The binder covers a mostly helical surface of the HPt domain-containing protein from Synechococcus sp. RSCCF101. Leucine, phenylalanine and other nonpolar residues lie there alongside acidic and basic side chains. The binder itself is a helical minibinder of 72 residues. Every structure and binding effect described here is computed, and none is measured.

Target sequence: MLDPAIWQELRSLFEGDEAGLADLVRTFADDSQRTLDRLADPGLPAERWRAGLHRLRSASAGIGAAALSALCADLEAGEPPGPDCPGPLLERLRREREAALRALGGATGDPSETQETDPG

Starting binder: PSEEDFSTFIAIMYKVIYRMFTRRIEERGASEEIREKVLEILDEMREELERAPEEYAREIIRRLVEKLRELV

Folding the sequences together gives this model.
Amino acid sequence: MLDPAIWQELRSLFEGDEAGLADLVRTFADDSQRTLDRLADPGLPAERWRAGLHRLRSASAGIGAAALSALCADLEAGEPPGPDCPGPLLERLRREREAALRALGGATGDPSETQETDPG
Amino acid sequence: PSEEDFSTFIAIMYKVIYRMFTRRIEERGASEEIREKVLEILDEMREELERAPEEYAREIIRRLVEKLRELV
């Protein structure tokens, strides 16, 4: 769920410019995807793992994805995973990112393709 | 520290604002004079965001976006 105060502030800043808001969501989605891809890199040093979490925390907090931001903050404060054990943490991060994108898509009116099988 | 760490969200906002106004310039066929003024304000925004505390960032963005909206 999106933080409504943050989202309303963003809408005010863009003055209801749908193209600008859509670009913001797309830019967040691209940045968060790239960040998760880097976090999944084998042998990632702890410093870069922490930096990726910090990046994702900042982006999610700013766009109002509070649950994802809180997860990032918690993981950043904890011990970094060993190089052979990031999978479960990445799964949690991906799930929260998907939830954030779904909420953002609902707020921007995404007309995405429906589930269709030819010929259904 | 000589360079301040830029918040990822502020960087995302700056990129989006940059694209929004440069696209408006293109779509509206703005003169080179207006284009230069828009780019100057966008550069000013980046400089102010790099220097200011994070809490001030929204105020900086709002103020400079208002200036940009007056141009395009």

Each round changes the parent, which is the best design so far.

Round 1. Binder Arg69, in helix 3, rests against target Glu15 and forms a salt bridge with it. What does R69N do?

Result: Predicted binding is improved, and this design becomes the parent. Asn69 makes no lasting contact with the target. The salt bridge appears dispensable, though the contacts do not explain the gain.

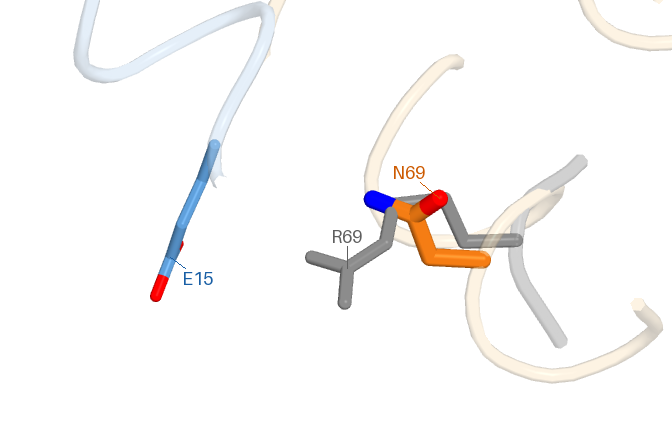
R69N beside target Glu15, with the old side chain gray, the new one orange and the target residue blue. Each close-up shows one of several predicted models, with close polar atoms joined by dashes; some don't hold up in repeat predictions, and the text doesn't count them.

Round 2. In binder helix 1, Phe9 sits against target Leu10, Ala59, Gly62 and Ile63. Val16 meets target Phe14, Asp23, Leu24 and Thr27, and Arg23 pairs with target Asp17. What follows from F9Y, V16A and R23K?

Result: Computed binding goes down sharply, and the parent stays. The binder can no longer be placed reliably. A hydroxyl in a nonpolar site and a gap left by alanine are both plausible causes.

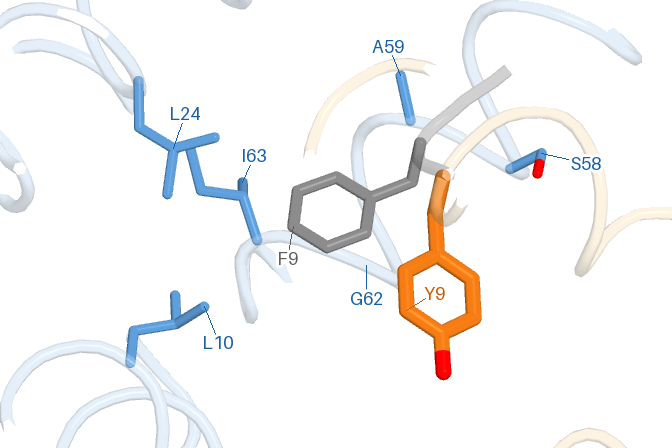
F9Y among target Leu10, Leu24, Ala59, Gly62 and Ile63.

Round 3. In binder helix 3, Arg58 forms a salt bridge with target Glu9, and Ile61 leans on target Leu13. How do R58K and I61L fare together with F9H at the phenylalanine site?

Result: Predicted binding is much weaker, so none is kept. The binding arrangement is uncertain. Polar histidine may suit the nonpolar site poorly, but the other changes could contribute.

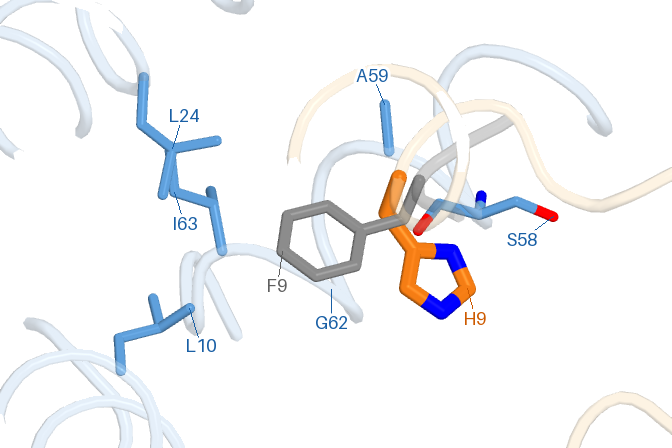
F9H with target Leu10, Leu24, Gly62 and Ile63.

Round 4. Besides its nonpolar contacts, binder Phe9 makes a backbone hydrogen bond to target Ser58. What happens with F9K alone?

Result: This change greatly reduces predicted binding and is discarded. No dependable complex emerges. Lysine probably fails to replace the ring's packing, and burying its charge would be costly.

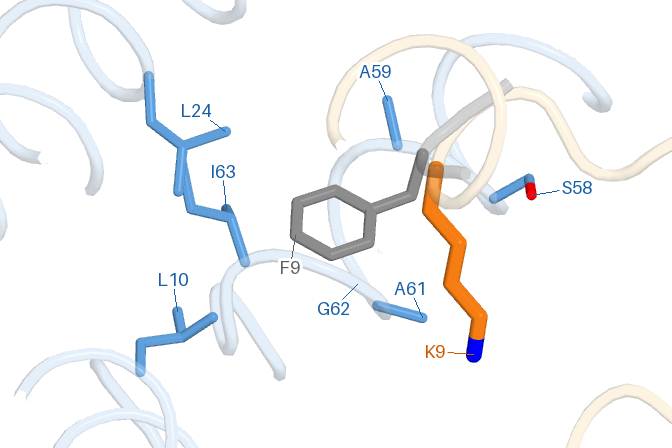
F9K near target Leu10, Ser58, Ala59 and Ile63.

Round 5. Binder Val16 touches target Phe14 and Leu24, among others, while Arg23 and Arg24 both pair with target Asp17. What is the effect of V16G, R23Q and R24G?

Result: Computed binding drops steeply, leaving the parent in place. The new contacts cannot be established. Lost packing, lost positive charge and glycine's tendency to loosen helices could each play a part.

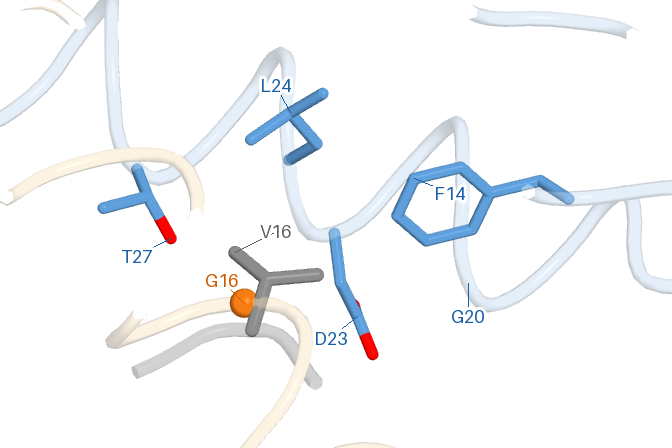
V16G facing target Phe14, Asp23, Leu24 and Thr27.

Round 6. Binder Met13 nestles against target Leu10, Phe14 and Leu24. How does M13R compare?

Result: Predicted binding is far weaker, and methionine stays. The binder has no trustworthy placement. Those target neighbors are all nonpolar, so they likely offer nothing to compensate for taking arginine's charge out of water.

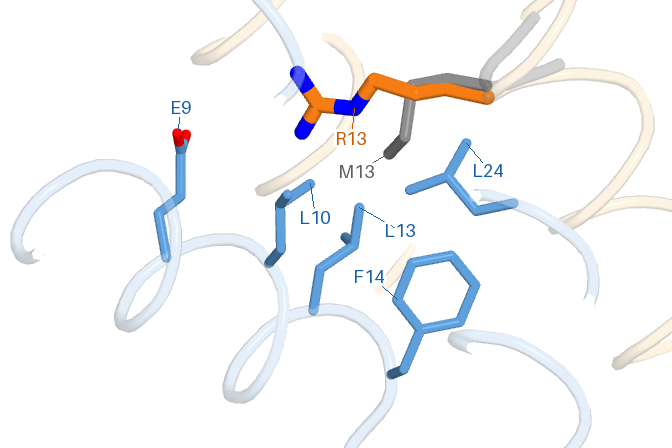
M13R among target Leu10, Leu13, Phe14 and Leu24.

Round 7. Binder Ile12 lies against target Thr27 and Asp31, Val65 against target Leu13, and Phe9 in its nonpolar site. What comes of F9Q, I12H and V65M?

Result: The set is rejected, with predicted binding greatly reduced. Gln9 retains only target Gly62, His12 keeps the isoleucine's partners, and Met65 just grazes target Leu13. Target Phe14 trades binder Met13 for Ile17, and binder Arg62 reaches target Leu13. Thinner packing at position 9 is a likely contributor.

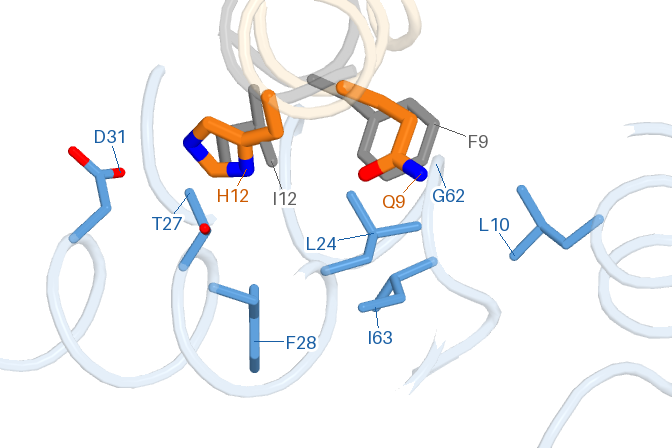
F9Q and I12H with target Leu10, Thr27, Asp31 and Gly62.

Round 8. Binder Thr8 touches target Arg55 and makes a backbone hydrogen bond to target Ser58. Met13 contacts target Leu10, Phe14 and Leu24, and Met20 contacts target Phe14 and Asp17. What do T8A, M13L and M20S do?

Result: Computed binding goes up, and all three changes enter the parent. Ala8 still meets target Arg55, binder Leu13 rests on target Leu13 and Phe14, and Ser20 only skims the surface. Alanine favors a helix more than threonine does, and leucine has less flexibility to lose on binding than methionine. Either may help, but no change can be credited alone.

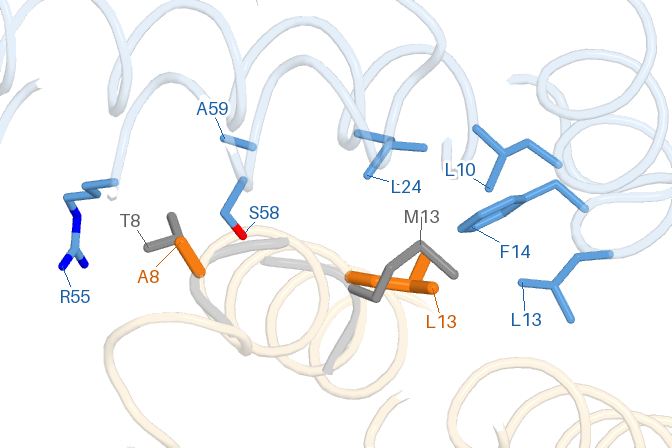
M13L and T8A with target Leu13, Phe14, Arg55 and Ser58.

Round 9. Binder Asp5, in a loop, brushes target His54 and Ser58. Ala11 in helix 1 and Ala57 in helix 3 have no regular target partner. How do D5G, A11Q and A57Q fare?

Result: Predicted binding is essentially unchanged, so the parent stays. Gln11 hydrogen-bonds to target Arg55, while binder Arg19 approaches the like-charged target Arg26 and binder Phe9 loses target Leu24. These effects may cancel, or each may be small.

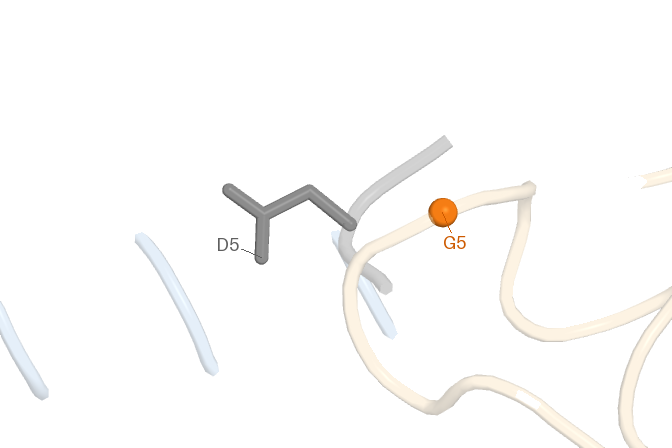
D5G, with the old binder laid onto the new pose and no target residue near enough to draw.

Round 10. In binder helix 1, Ser7 grazes target Ser58, Ala8 meets target Arg55, and Val16 fits against target Phe14, Asp23, Leu24 and Thr27. What follows from S7N, A8Q and V16Y?

Result: Predicted binding is much weaker, and none carries forward. The binder shifts, putting Tyr16 against target Leu24, Thr27, Phe28 and Asp31, with a hydrogen bond to that aspartate. Asn7 is out of contact and Gln8 nearly so. Binder Ile12 and Ile17 gain contacts, but Phe9 loses target Leu24, Ala59 and Ile63. The bulky tyrosine may push the helix out of its fit.

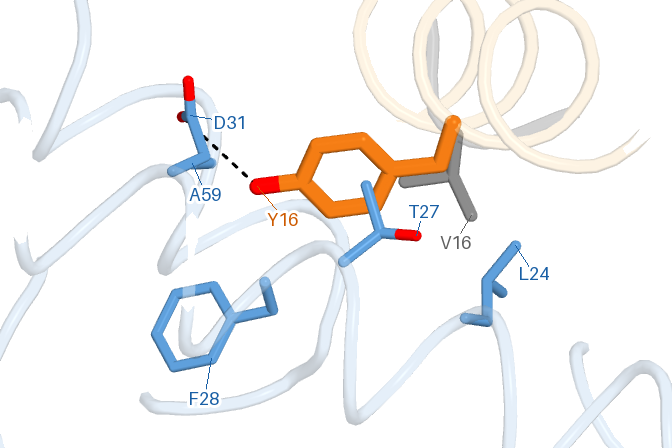
V16Y with target Leu24, Thr27, Phe28 and Asp31, the old binder laid onto the new pose.

Round 11. Binder Asp5 lightly touches target His54 and Ser58, Ala8 sits against target Arg55, and Arg24 pairs with target Asp17. What about D5S, A8K and R24H?

Result: Computed binding falls far below that of the parent, which is retained. No clear binding position is found. Lysine could be repelled by target Arg55, and mostly neutral histidine would probably give up the salt bridge.

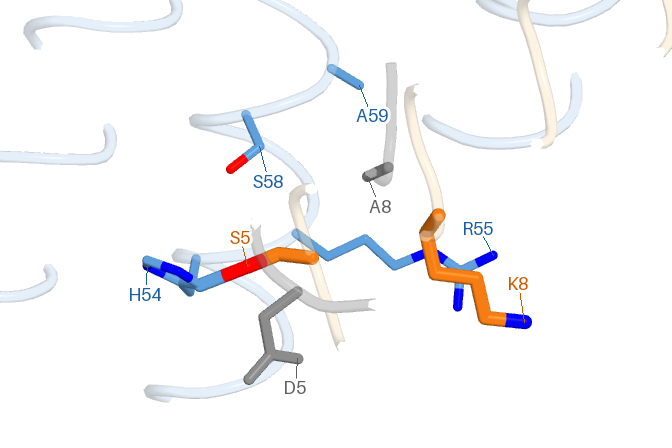
A8K and D5S near target His54, Arg55 and Ser58.

Round 12. Binder Arg58 pairs with target Glu9 and hydrogen-bonds to the backbone of target Gly62. Ser7 skims target Ser58, and Arg23 now only brushes target Ala19 and Gly20. What do S7V, R23I and R58W do?

Result: Predicted binding is reduced, and the parent stands. Trp58 lies against target Glu9, Leu10 and Leu13, while Val7 and Ile23 find no partner. Binder Asp5 gains a hydrogen bond to target His54, but Phe9 loses target Leu10 and Leu24. The new packing may not repay the lost polar bonds and disturbed phenylalanine.

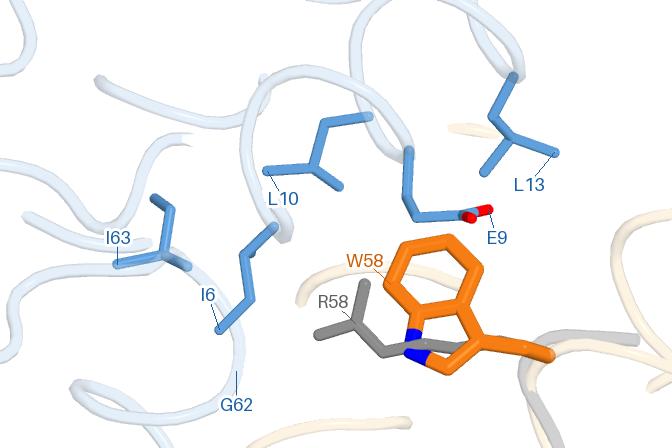
R58W beside target Glu9, Leu10, Leu13 and Gly62.

Round 13. Binder Asp5 has only glancing contact with target His54 and Ser58. What does D5G do by itself?

Result: Computed binding holds about level, and the change is not adopted. Gly5 has no persistent contact, suggesting that the aspartate contributes little.

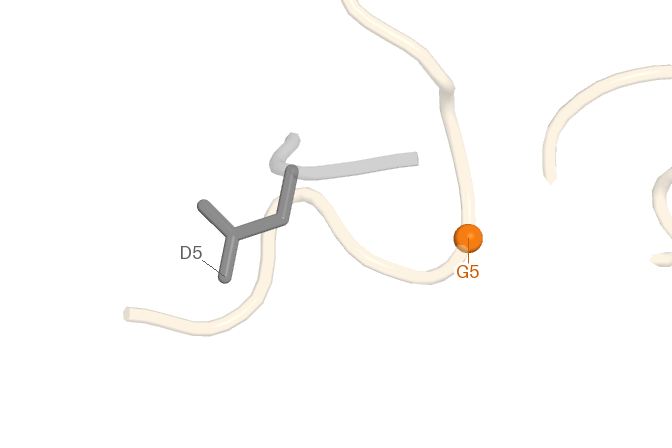
D5G, with the old binder overlaid on the new pose and no target residue within drawing range.

Round 14. In this parent, binder Phe9 contacts target Leu10, Leu24, Ala59, Gly62 and Ile63. How does F9M compare?

Result: Predicted binding is weaker, so phenylalanine remains. Met9 makes a backbone hydrogen bond to target Ser58 but packs only against target Gly62. Being nonpolar seems insufficient here, and the ring's breadth probably lets it span the site.

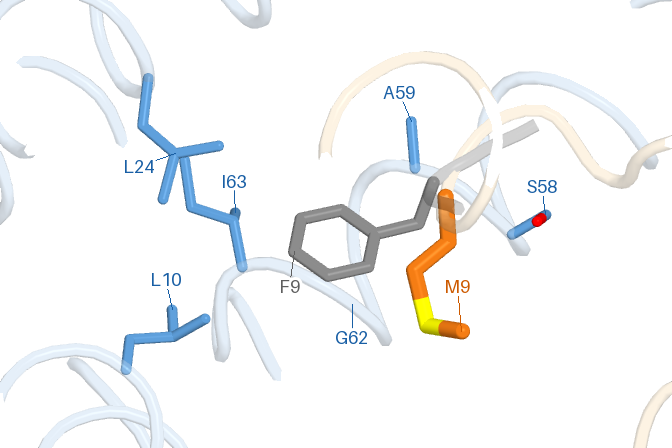
F9M among target Leu10, Leu24, Ser58, Gly62 and Ile63.

Round 15. Binder Asp5 skirts target His54 and Ser58, Phe9 fills its nonpolar site, and Val16 meets target Phe14, Asp23, Leu24 and Thr27. What comes of D5E, F9S and V16M?

Result: A large fall in computed binding rules the set out. Glu5 has no partner, Ser9 offers only a backbone hydrogen bond to target Ser58, and Met16 misses target Phe14. Binder Arg19 also loses its hydrogen bond to target Thr27. Removing the ring likely matters, though its share is not isolated.

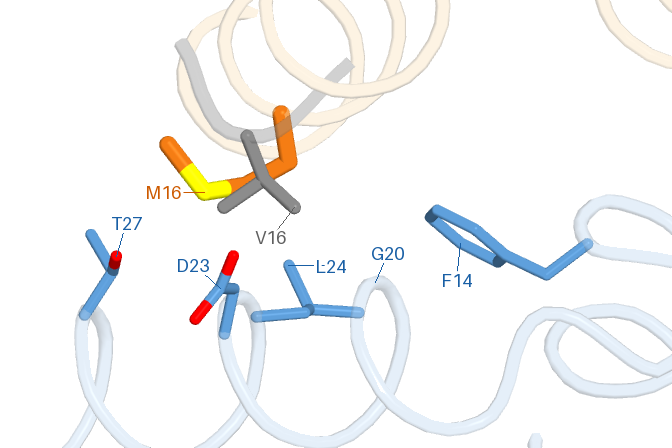
V16M facing target Phe14, Asp23, Leu24 and Thr27.

Round 16. Binder Ala8 touches target Arg55, Ser20 grazes target Phe14, Asp17 and Gly20, and Arg58 bonds with target Glu9 and Gly62. What is the effect of A8K, S20P and R58T?

Result: Predicted binding is severely reduced, and the parent is kept. The complex is too uncertain to assign contacts. Proline could kink helix 1, threonine cannot form the salt bridge, and lysine again brings positive charge toward target Arg55.

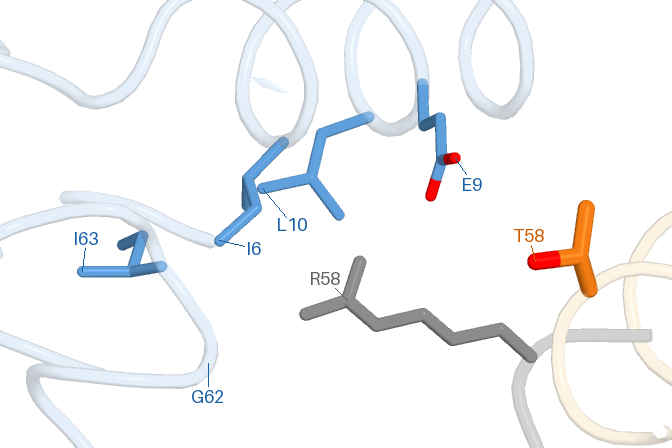
R58T near target Glu9, Leu10 and Gly62, with the variant laid onto the earlier design's pose.

Round 17. Binder Phe6, in helix 1, makes a backbone hydrogen bond to target Ser58. Asp5 brushes target His54 and Ser58, and Arg23 brushes target Ala19 and Gly20. How do D5H, F6Q and R23A fare?

Result: Predicted binding stays about the same, and the parent is not replaced. His5 now makes a backbone hydrogen bond to target Ser58, which Gln6 only grazes, and Ala23 is out of contact. The original side chains appear to matter little.

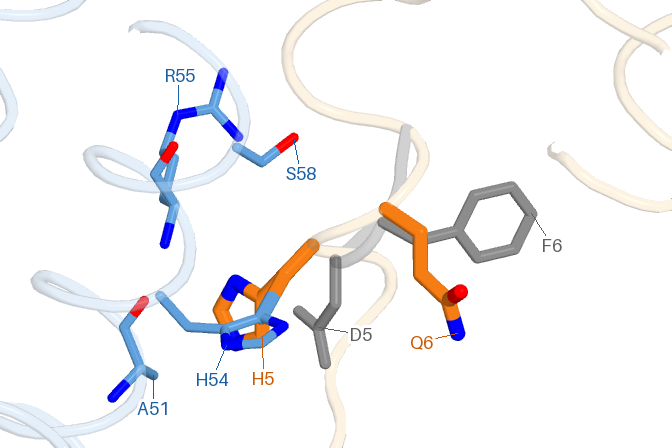
D5H and F6Q beside target His54, Arg55 and Ser58.

Round 18. Binder Arg19 forms a salt bridge with target Asp23 and a hydrogen bond with target Thr27. Arg24 pairs with target Asp17, and Arg62, in helix 3, skims target Glu9 and Leu13. What follows from R19E, R24N and R62M?

Result: Computed binding goes down heavily, and the changes are dropped. Glu19 and Asn24 lose their partners, while Met62 settles on target Leu13 and binder Ile17 on target Phe14. The added packing apparently cannot offset removing positive charge opposite an acidic surface.

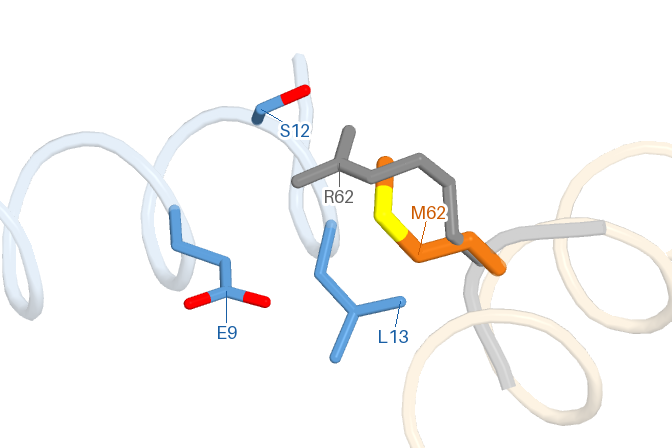
R62M near target Glu9, Ser12 and Leu13.

The best design overall is the parent from round 8, carrying T8A, M13L, M20S and R69N. Its predicted binding is far stronger than that of the start, and its interface is modelled with confidence.

Final binder: PSEEDFSAFIAILYKVIYRSFTRRIEERGASEEIREKVLEILDEMREELERAPEEYAREIIRRLVEKLNELV

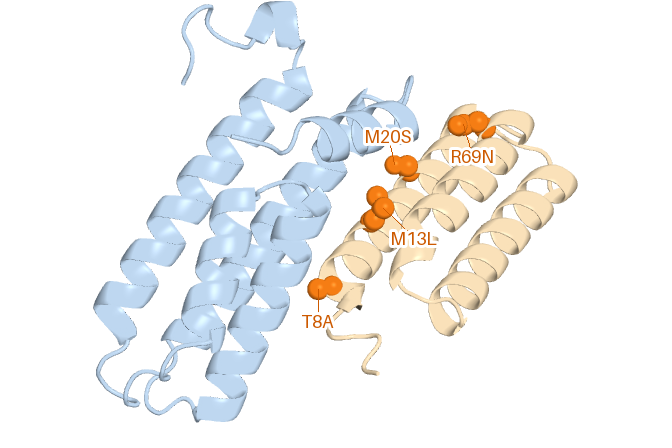
The whole final complex, with the target pale blue, the binder pale orange and side chains that differ from the start as orange spheres.

The predictions favor a closely fitted nonpolar face on binder helix 1. Position 9 prefers phenylalanine, spanning target Leu10, Leu24, Ala59, Gly62 and Ile63, and every design that replaces it fares worse. Position 13 suits a nonpolar side chain such as leucine, against target Leu13 and Phe14. Small Ala8 and branched Ile12 and Val16 complete the binder's face, although these positions are varied only alongside others. From helix 3, binder Ile61 and Val65 cover target Leu13.

Around this core, the predictions favor arginines at binder positions 19, 24 and 58, paired with target Asp23, Asp17 and Glu9 respectively, again on evidence from combined changes. Binder positions 5, 6, 11, 23 and 57 look tolerant, and position 69 needs no salt bridge. The clearest thing to avoid is positive charge at position 9 or 13. Lysine at 8, much smaller or larger side chains at 16, and glycine or proline within helix 1 also appear only in designs with much weaker predicted binding.